Engineer: What is the target?

Analyst: The bacterial ribosome silencing factor, a protein that keeps the ribosomal subunits from joining.

Engineer: We start from a 93-residue minibinder.

Target sequence: MTQFLTLSEEQDFLLDSIVDLLLTQKLTNLKVLQLQSDYFHDKVIICSSNSLIQMNSVIKKIKKDLKISEFIYEGENSNWLLISLKGILIQIFTEESREYYNIEDIYFDSETLYHYG

Starting binder: MKKELEELKEELEALEFIRRALYKIAFEQGIKPEPPPEEEPKEEIDITPEELEELLKKYGIDPYLANLLVHIKIVEVKAKIAELEKEIEEAEQ

Co-folded model of the target and the binder:
Amino acid sequence: MTQFLTLSEEQDFLLDSIVDLLLTQKLTNLKVLQLQSDYFHDKVIICSSNSLIQMNSVIKKIKKDLKISEFIYEGENSNWLLISLKGILIQIFTEESREYYNIEDIYFDSETLYHYG
Amino acid sequence: MKKELEELKEELEALEFIRRALYKIAFEQGIKPEPPPEEEPKEEIDITPEELEELLKKYGIDPYLANLLVHIKIVEVKAKIAELEKEIEEAEQ
């Protein structure tokens, strides 16, 4: 079902696929936020990781499981990984860095669509 | 499209300069920046705090959250550049 999907339906499918991937990789405290229309991205996912190995595996799994070979990311091998997949910005923190940065504060006016764990 | 691409590349260059300036300030204060740069900035960065604040405001970055927002903004601008480059390539087919 590819060329009959609208852009919104394609993003919803991609969002579902990303969330499934992240949860399968055992990332936790996963929030999906709806960004205001003045942002470049439509949605942001914020989640926590237990280790750098777990975080780095996400990049490999996106390429393998979602078959997206090229995408912008920064922070590999660090405690804060940013990944841009089309209209979705994924932010993965170690739990300690998530508490330190309190990233949700910059999105105080955004609606939480989903919260897993 | 070519003019928009040039403007985005200028913006990225400015944001990366801002990130280097913020890293230098963090190193001077004994704070480890995140994500860590591959190399510690070695060059003198000649910008006053007032000039840095004005530059942050130019790109819509709240100075209190600059370390966080600059990283996010750089990823956003890189993504915009990649999309626009792809659109230009497709238009040339």

Where is the site?

Analyst: The binder's third helix lies across the target's strand residues Trp80 and Leu82, helical Tyr101, Ile103 and Ile106, and loop residues Phe40, Ile72 and Glu74. All structures and outcomes here are computed rather than measured, with binding changes reflecting how a model rates each variant's interface.

Engineer: Does changing Ile72 to Lys, in the binder's third helix, weaken its hold?

Analyst: Yes, the predicted hold is far weaker. Ile72 rests against the target's Trp80. Lysine touches Trp80 and Tyr101, but the binder adopts a different pose, perhaps because this greasy surface accommodates a charge poorly.

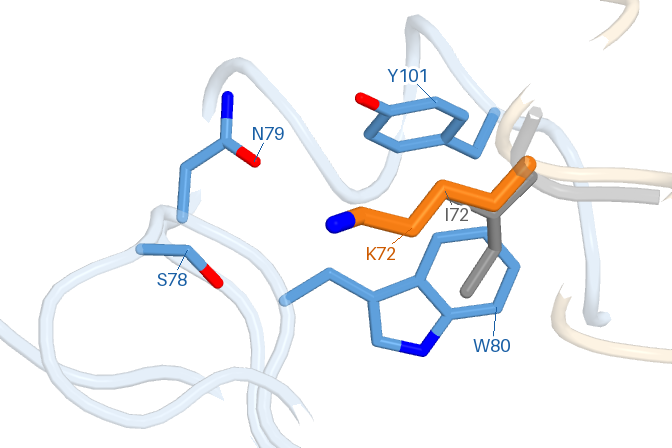
Ile72 to Lys near the target's Trp80 and Tyr101, with the old binder laid onto the new pose, the old side chain gray, the new one orange and target residues blue. Dashes in these pictures mark polar contacts in a single prediction; the text goes by what most predictions agree on, which may be fewer bonds.

Engineer: Would a design with Leu65 to Phe and Ile72 to Leu outcompete the start?

Analyst: Plausibly not; they look evenly matched in the prediction. Loop residue Leu65 only grazes the target's Ile106, and phenylalanine makes no lasting contact. Leu72 stays hydrophobic, keeping the target's Trp80 and adding its Leu82, with no net benefit for the pair.

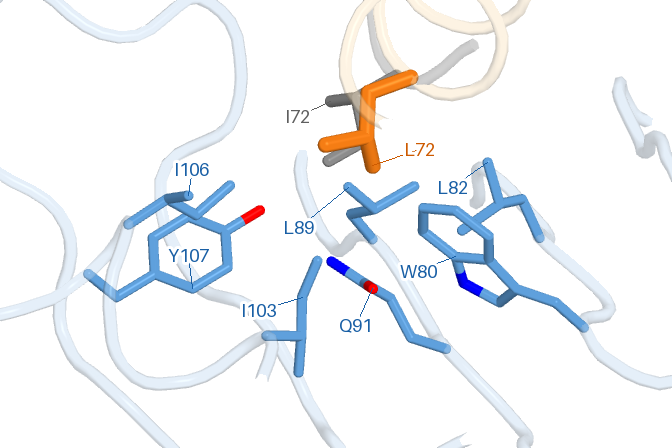
Ile72 to Leu, with the target's Trp80, Leu82 and Ile106.

Engineer: Is binding better after Arg19 to Tyr and Val75 to Phe?

Analyst: No, it is predicted to be far worse. The binder's first helix loses the salt bridge from Arg19 to the target's Glu74. In the third helix, Val75 touches the target's Glu74 and Leu82, while phenylalanine also reaches neighbors including Tyr73, Ser84 and Leu89. Crowding, the lost bridge or both could be responsible.

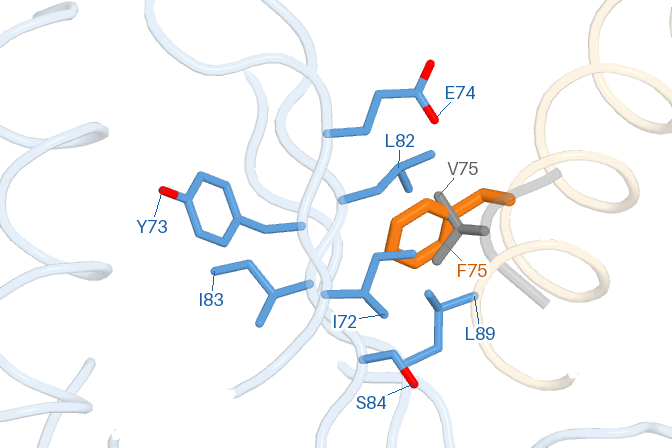
Val75 to Phe, with the target's Ile72, Glu74, Leu82 and Leu89.

Engineer: Ile74 to Ala with Glu83 to Lys: good idea or bad for binding?

Analyst: Bad idea; predicted binding drops. Both sit in the third helix. Alanine loses Ile74's faint contact with the target's Glu74, while Lys83 lies against the target's Phe40 as glutamate does. The binder's Glu16 also ends up near that Glu74, possibly repelling it, but neither change can be singled out.

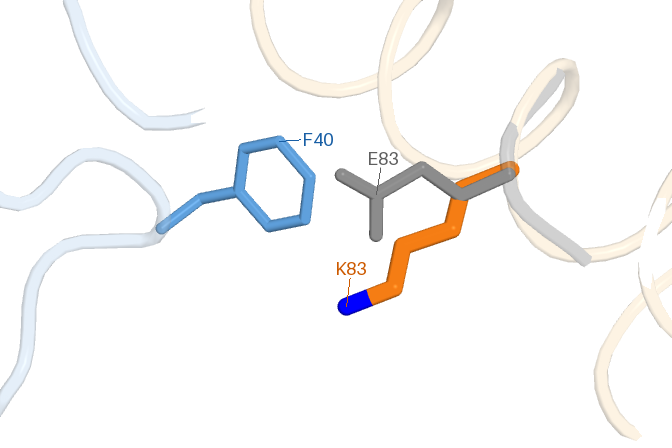
Glu83 to Lys beside the target's Phe40.

Engineer: Does Asn67 to Trp loosen the binder's grip?

Analyst: Yes, the modelled grip is weaker. Asn67, in the third helix, has no consistent target contact, whereas tryptophan meets the target's Trp80 and Tyr101. That added aromatic packing looks attractive, so the contacts don't explain the decline.

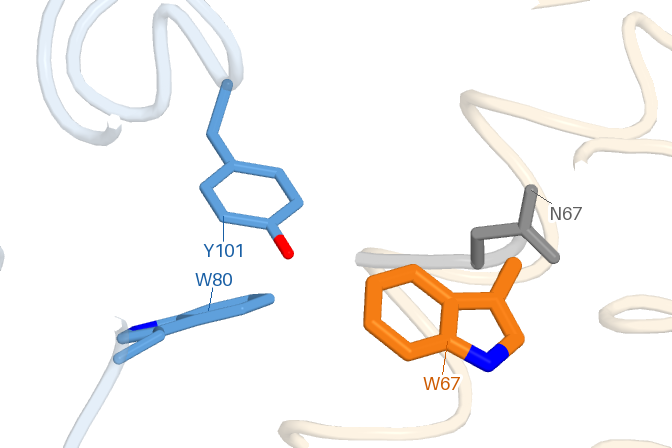
Asn67 to Trp, with the target's Trp80 and Tyr101.

Engineer: Would Lys80 to Arg let the binder outcompete the start?

Analyst: Probably not; they are predicted to be about even. Either side chain reaches from the third helix to the target's Phe40. Both are long and positively charged, so they likely offer the ring much the same thing.

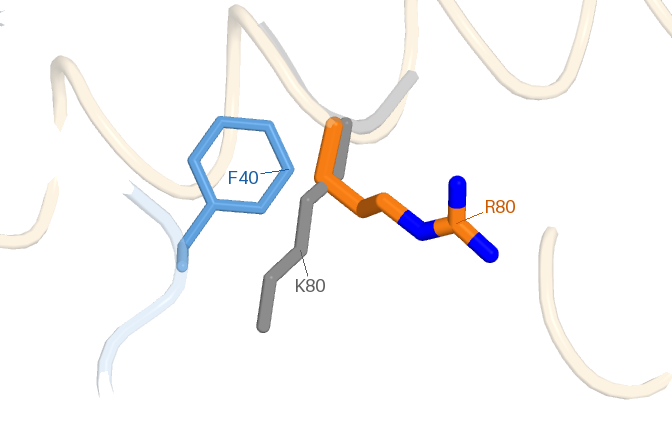
Lys80 to Arg beside the target's Phe40.

Engineer: Is binding better with Glu34 to Leu and Glu76 to Pro, or not?

Analyst: Not better. The prediction is worse. Loop position 34 touches the target's Tyr101 either way. Pro76 keeps glutamate's contact with the target's His41 and adds Phe40, but the binder's Ala79 and Glu83 leave that ring. Proline lacks a backbone hydrogen-bond donor and may disturb the third helix, though its effect isn't isolated.

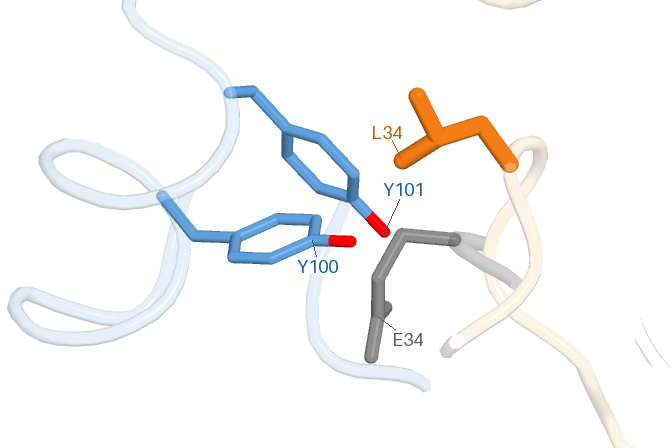
Glu34 to Leu near the target's Tyr100 and Tyr101, with the old binder laid onto the new pose.

Engineer: Good idea or bad to change Glu34 to Gln and Glu76 to Met?

Analyst: Neither, really. Predicted binding holds steady. Gln34 stays against the target's Tyr101 and hydrogen bonds to its Asn79. Met76 touches the target's Phe40 and His41, and the binder's Ala79 and Glu83 again leave Phe40, so that shift alone seems unlikely to explain the proline design's decline.

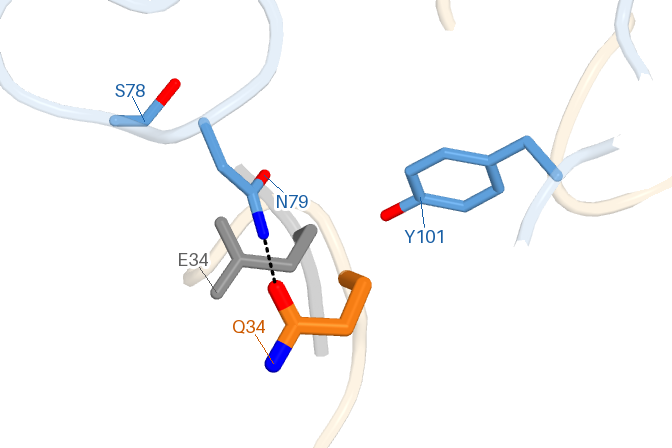
Glu34 to Gln, with the target's Ser78, Asn79 and Tyr101.

Engineer: Does the binder's Ile72 to Met reduce its hold?

Analyst: No, the computed hold is about the same. Methionine keeps the target's Trp80 and extends to its Leu82 and Ile103. A flexible, uncharged side chain appears to suit this hydrophobic patch, although the longer reach brings no gain.

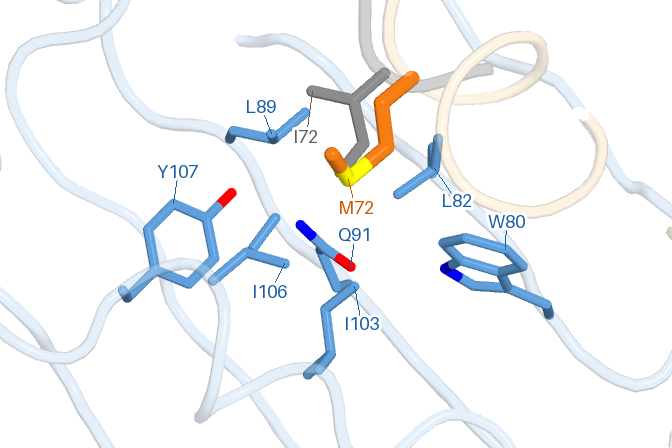
Ile72 to Met, with the target's Trp80, Leu82 and Ile103.

Engineer: Would a Leu68 to Thr design win against the start?

Analyst: Plausibly not; the model has them level. From the third helix, both residues touch the target's Trp80 and Tyr101, with threonine trading its Ile103 for Ile106. The binder's His71 also gains a hydrogen bond to the backbone of Trp80, which may offset the smaller side chain.

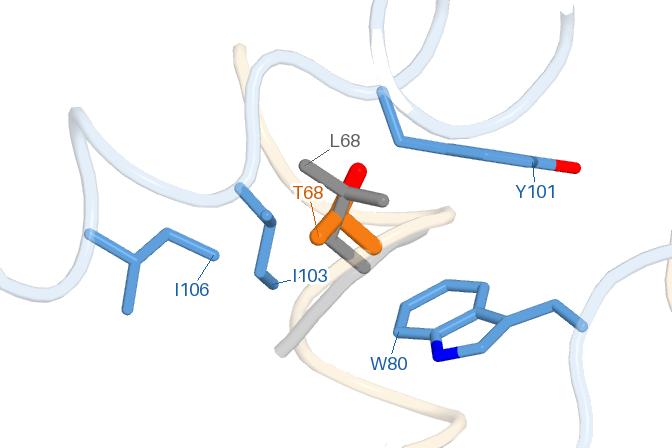
Leu68 to Thr, with the target's Trp80, Tyr101, Ile103 and Ile106.

Engineer: Does binding improve with Leu68 to Phe and Ile72 to Lys?

Analyst: No, the prediction is far worse. Both original residues lie against the target's Trp80, but the model cannot place this design reliably, so its contacts are unknown. Lys72 alone is already very damaging, which leaves the effect of Phe68 open.

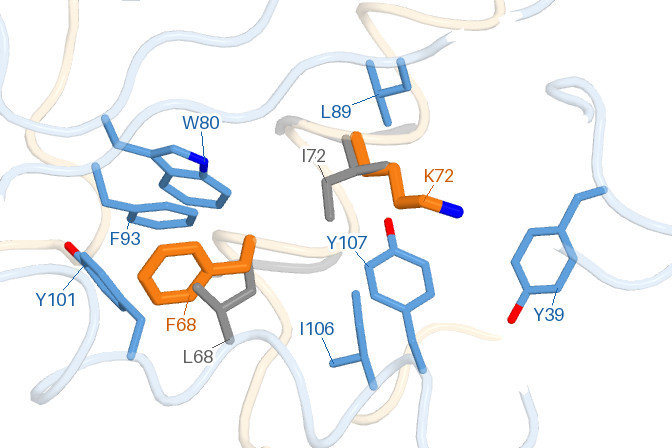
Leu68 to Phe and Ile72 to Lys, laid onto the earlier design's pose near the target's Trp80, Tyr101 and Ile106.

Engineer: Ala79 to Asp in the binder: good or bad?

Analyst: Bad; predicted binding falls sharply. Ala79 sits in the third helix against the target's Phe40. With aspartate, the binder takes another pose, where this residue hydrogen bonds to the target's Tyr100. The original spot probably has little room or water for a carboxylate.

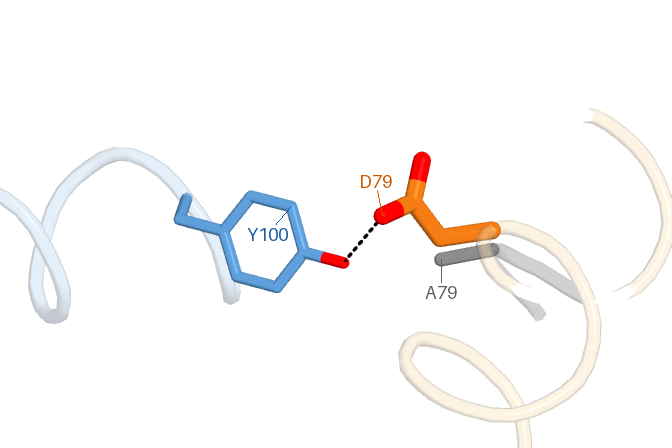
Ala79 to Asp beside the target's Tyr100, with the old binder laid onto the new pose.

Engineer: Do Leu65 to Ser and Ile72 to Phe weaken the binder's hold?

Analyst: Yes, the expected hold is reduced. Serine gives up a glancing contact with the target's Ile106. Phe72 keeps the target's Trp80 and adds Leu82, Gln91 and Ile106. The rigid ring may fit less comfortably than leucine or methionine, but the loop change could also matter.

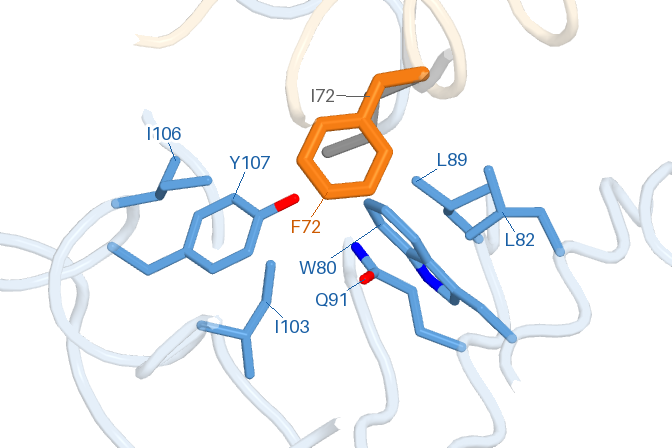
Ile72 to Phe, with the target's Trp80, Leu82, Gln91 and Ile106.

Engineer: Would Glu34 to Gln with Leu65 to Arg outcompete the start?

Analyst: Yes, it is predicted to, and this becomes the working design. Gln34 keeps its packing against the target's Tyr101 and adds hydrogen bonds to that residue and Asn79. Arg65 replaces leucine's light touch on the target's Ile106 with a hydrogen bond to the Tyr101 backbone. Both loop residues can now donate to polar groups, a plausible source of the gain, though neither change appears alone.

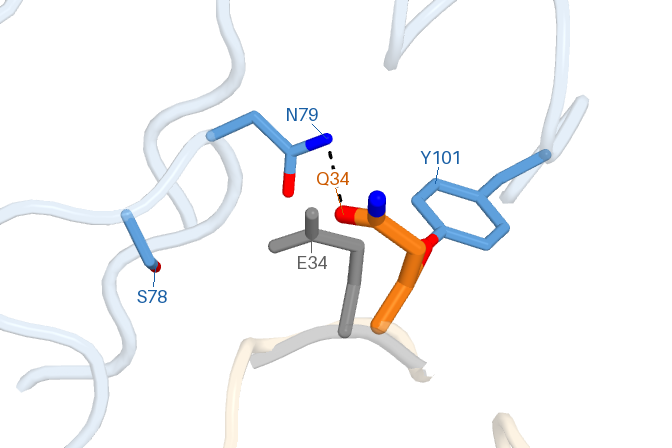
Glu34 to Gln, with the target's Ser78, Asn79 and Tyr101.

Engineer: Is the working design better after Ala82 to Val, or not?

Analyst: Not better; predicted binding is essentially unchanged. Both small nonpolar residues reach from the third helix to the target's Ile72. The binder's Gln34 loses its new hydrogen bonds without evident cost, suggesting they aren't essential. Ala82 stays.

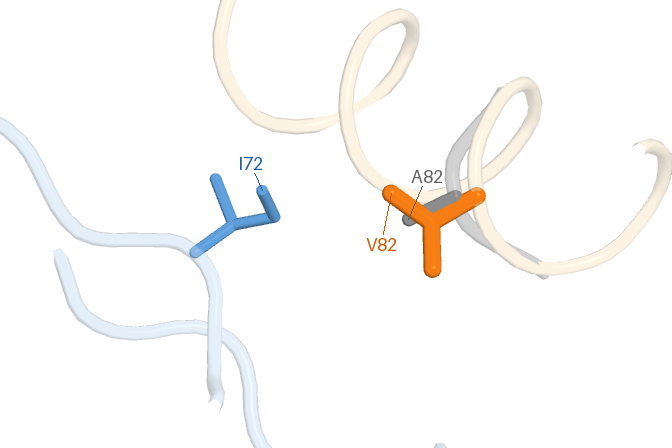
Ala82 to Val beside the target's Ile72.

Engineer: Pro35 to Arg: good idea or bad?

Analyst: Good idea; predicted affinity rises, and Arg35 joins Gln34 and Arg65 in the working design. Pro35, in a binder loop, rests on the target's Trp80, whereas arginine only brushes its Ser78, Asn79 and Trp80. Gln34's added hydrogen bonds disappear here too. The contacts don't account for the improvement.

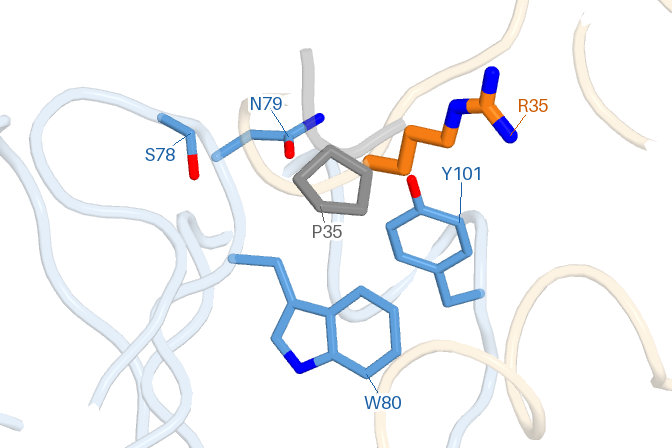
Pro35 to Arg, with the target's Ser78, Asn79 and Trp80.

Engineer: Do Arg35 to Lys and Ala82 to Glu reduce the working design's hold?

Analyst: Yes, the predicted hold is weaker. Lys35 keeps the positive charge but grazes only the target's Asn79. Glu82 still touches the target's Ile72, placing a charge where nonpolar alanine and valine are tolerated. That mismatch may hurt, but either change could be responsible.

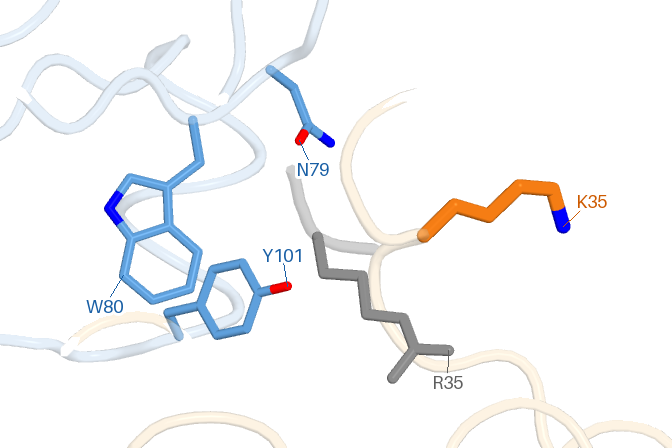
Arg35 to Lys, with the target's Asn79, Trp80 and Tyr101.

Engineer: Which design is best overall?

Analyst: The one carrying Glu34 to Gln, Pro35 to Arg and Leu65 to Arg. It is predicted to bind better than the start, with a confidently modelled interface.

Final binder: MKKELEELKEELEALEFIRRALYKIAFEQGIKPQRPPEEEPKEEIDITPEELEELLKKYGIDPYRANLLVHIKIVEVKAKIAELEKEIEEAEQ

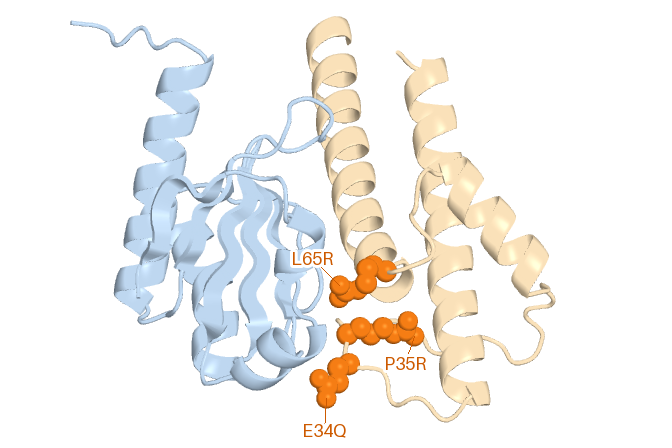
The final complex, with the target pale blue, the binder pale orange and side chains that differ from the start as orange spheres.

Engineer: What does this target want from a binder?

Analyst: The predictions favor a helix covering the target's Trp80, Leu82 and Ile106, through the binder's Leu68, Leu69, His71, Ile72 and Val75. Binder position 72 suits an aliphatic side chain or methionine, while 68 tolerates threonine. Further along, they favor small nonpolar residues at 79 and 82, facing the target's Phe40 and Ile72, and accept lysine or arginine at 80. The binder's Arg19 and Lys78 supply positive partners for the target's Glu74.

The predicted gains come from the binder's loops: Gln34 and Arg65 together, both hydrogen bonding to the target's Tyr101, and Arg35 for less clear reasons.

The predictions argue against Lys72, Asp79 and Trp67 in the binder. Phe72, Phe75, Pro76 and Glu82 are also suspect, though each appears only alongside another change. On this surface, touching more of the target does not reliably improve predicted binding.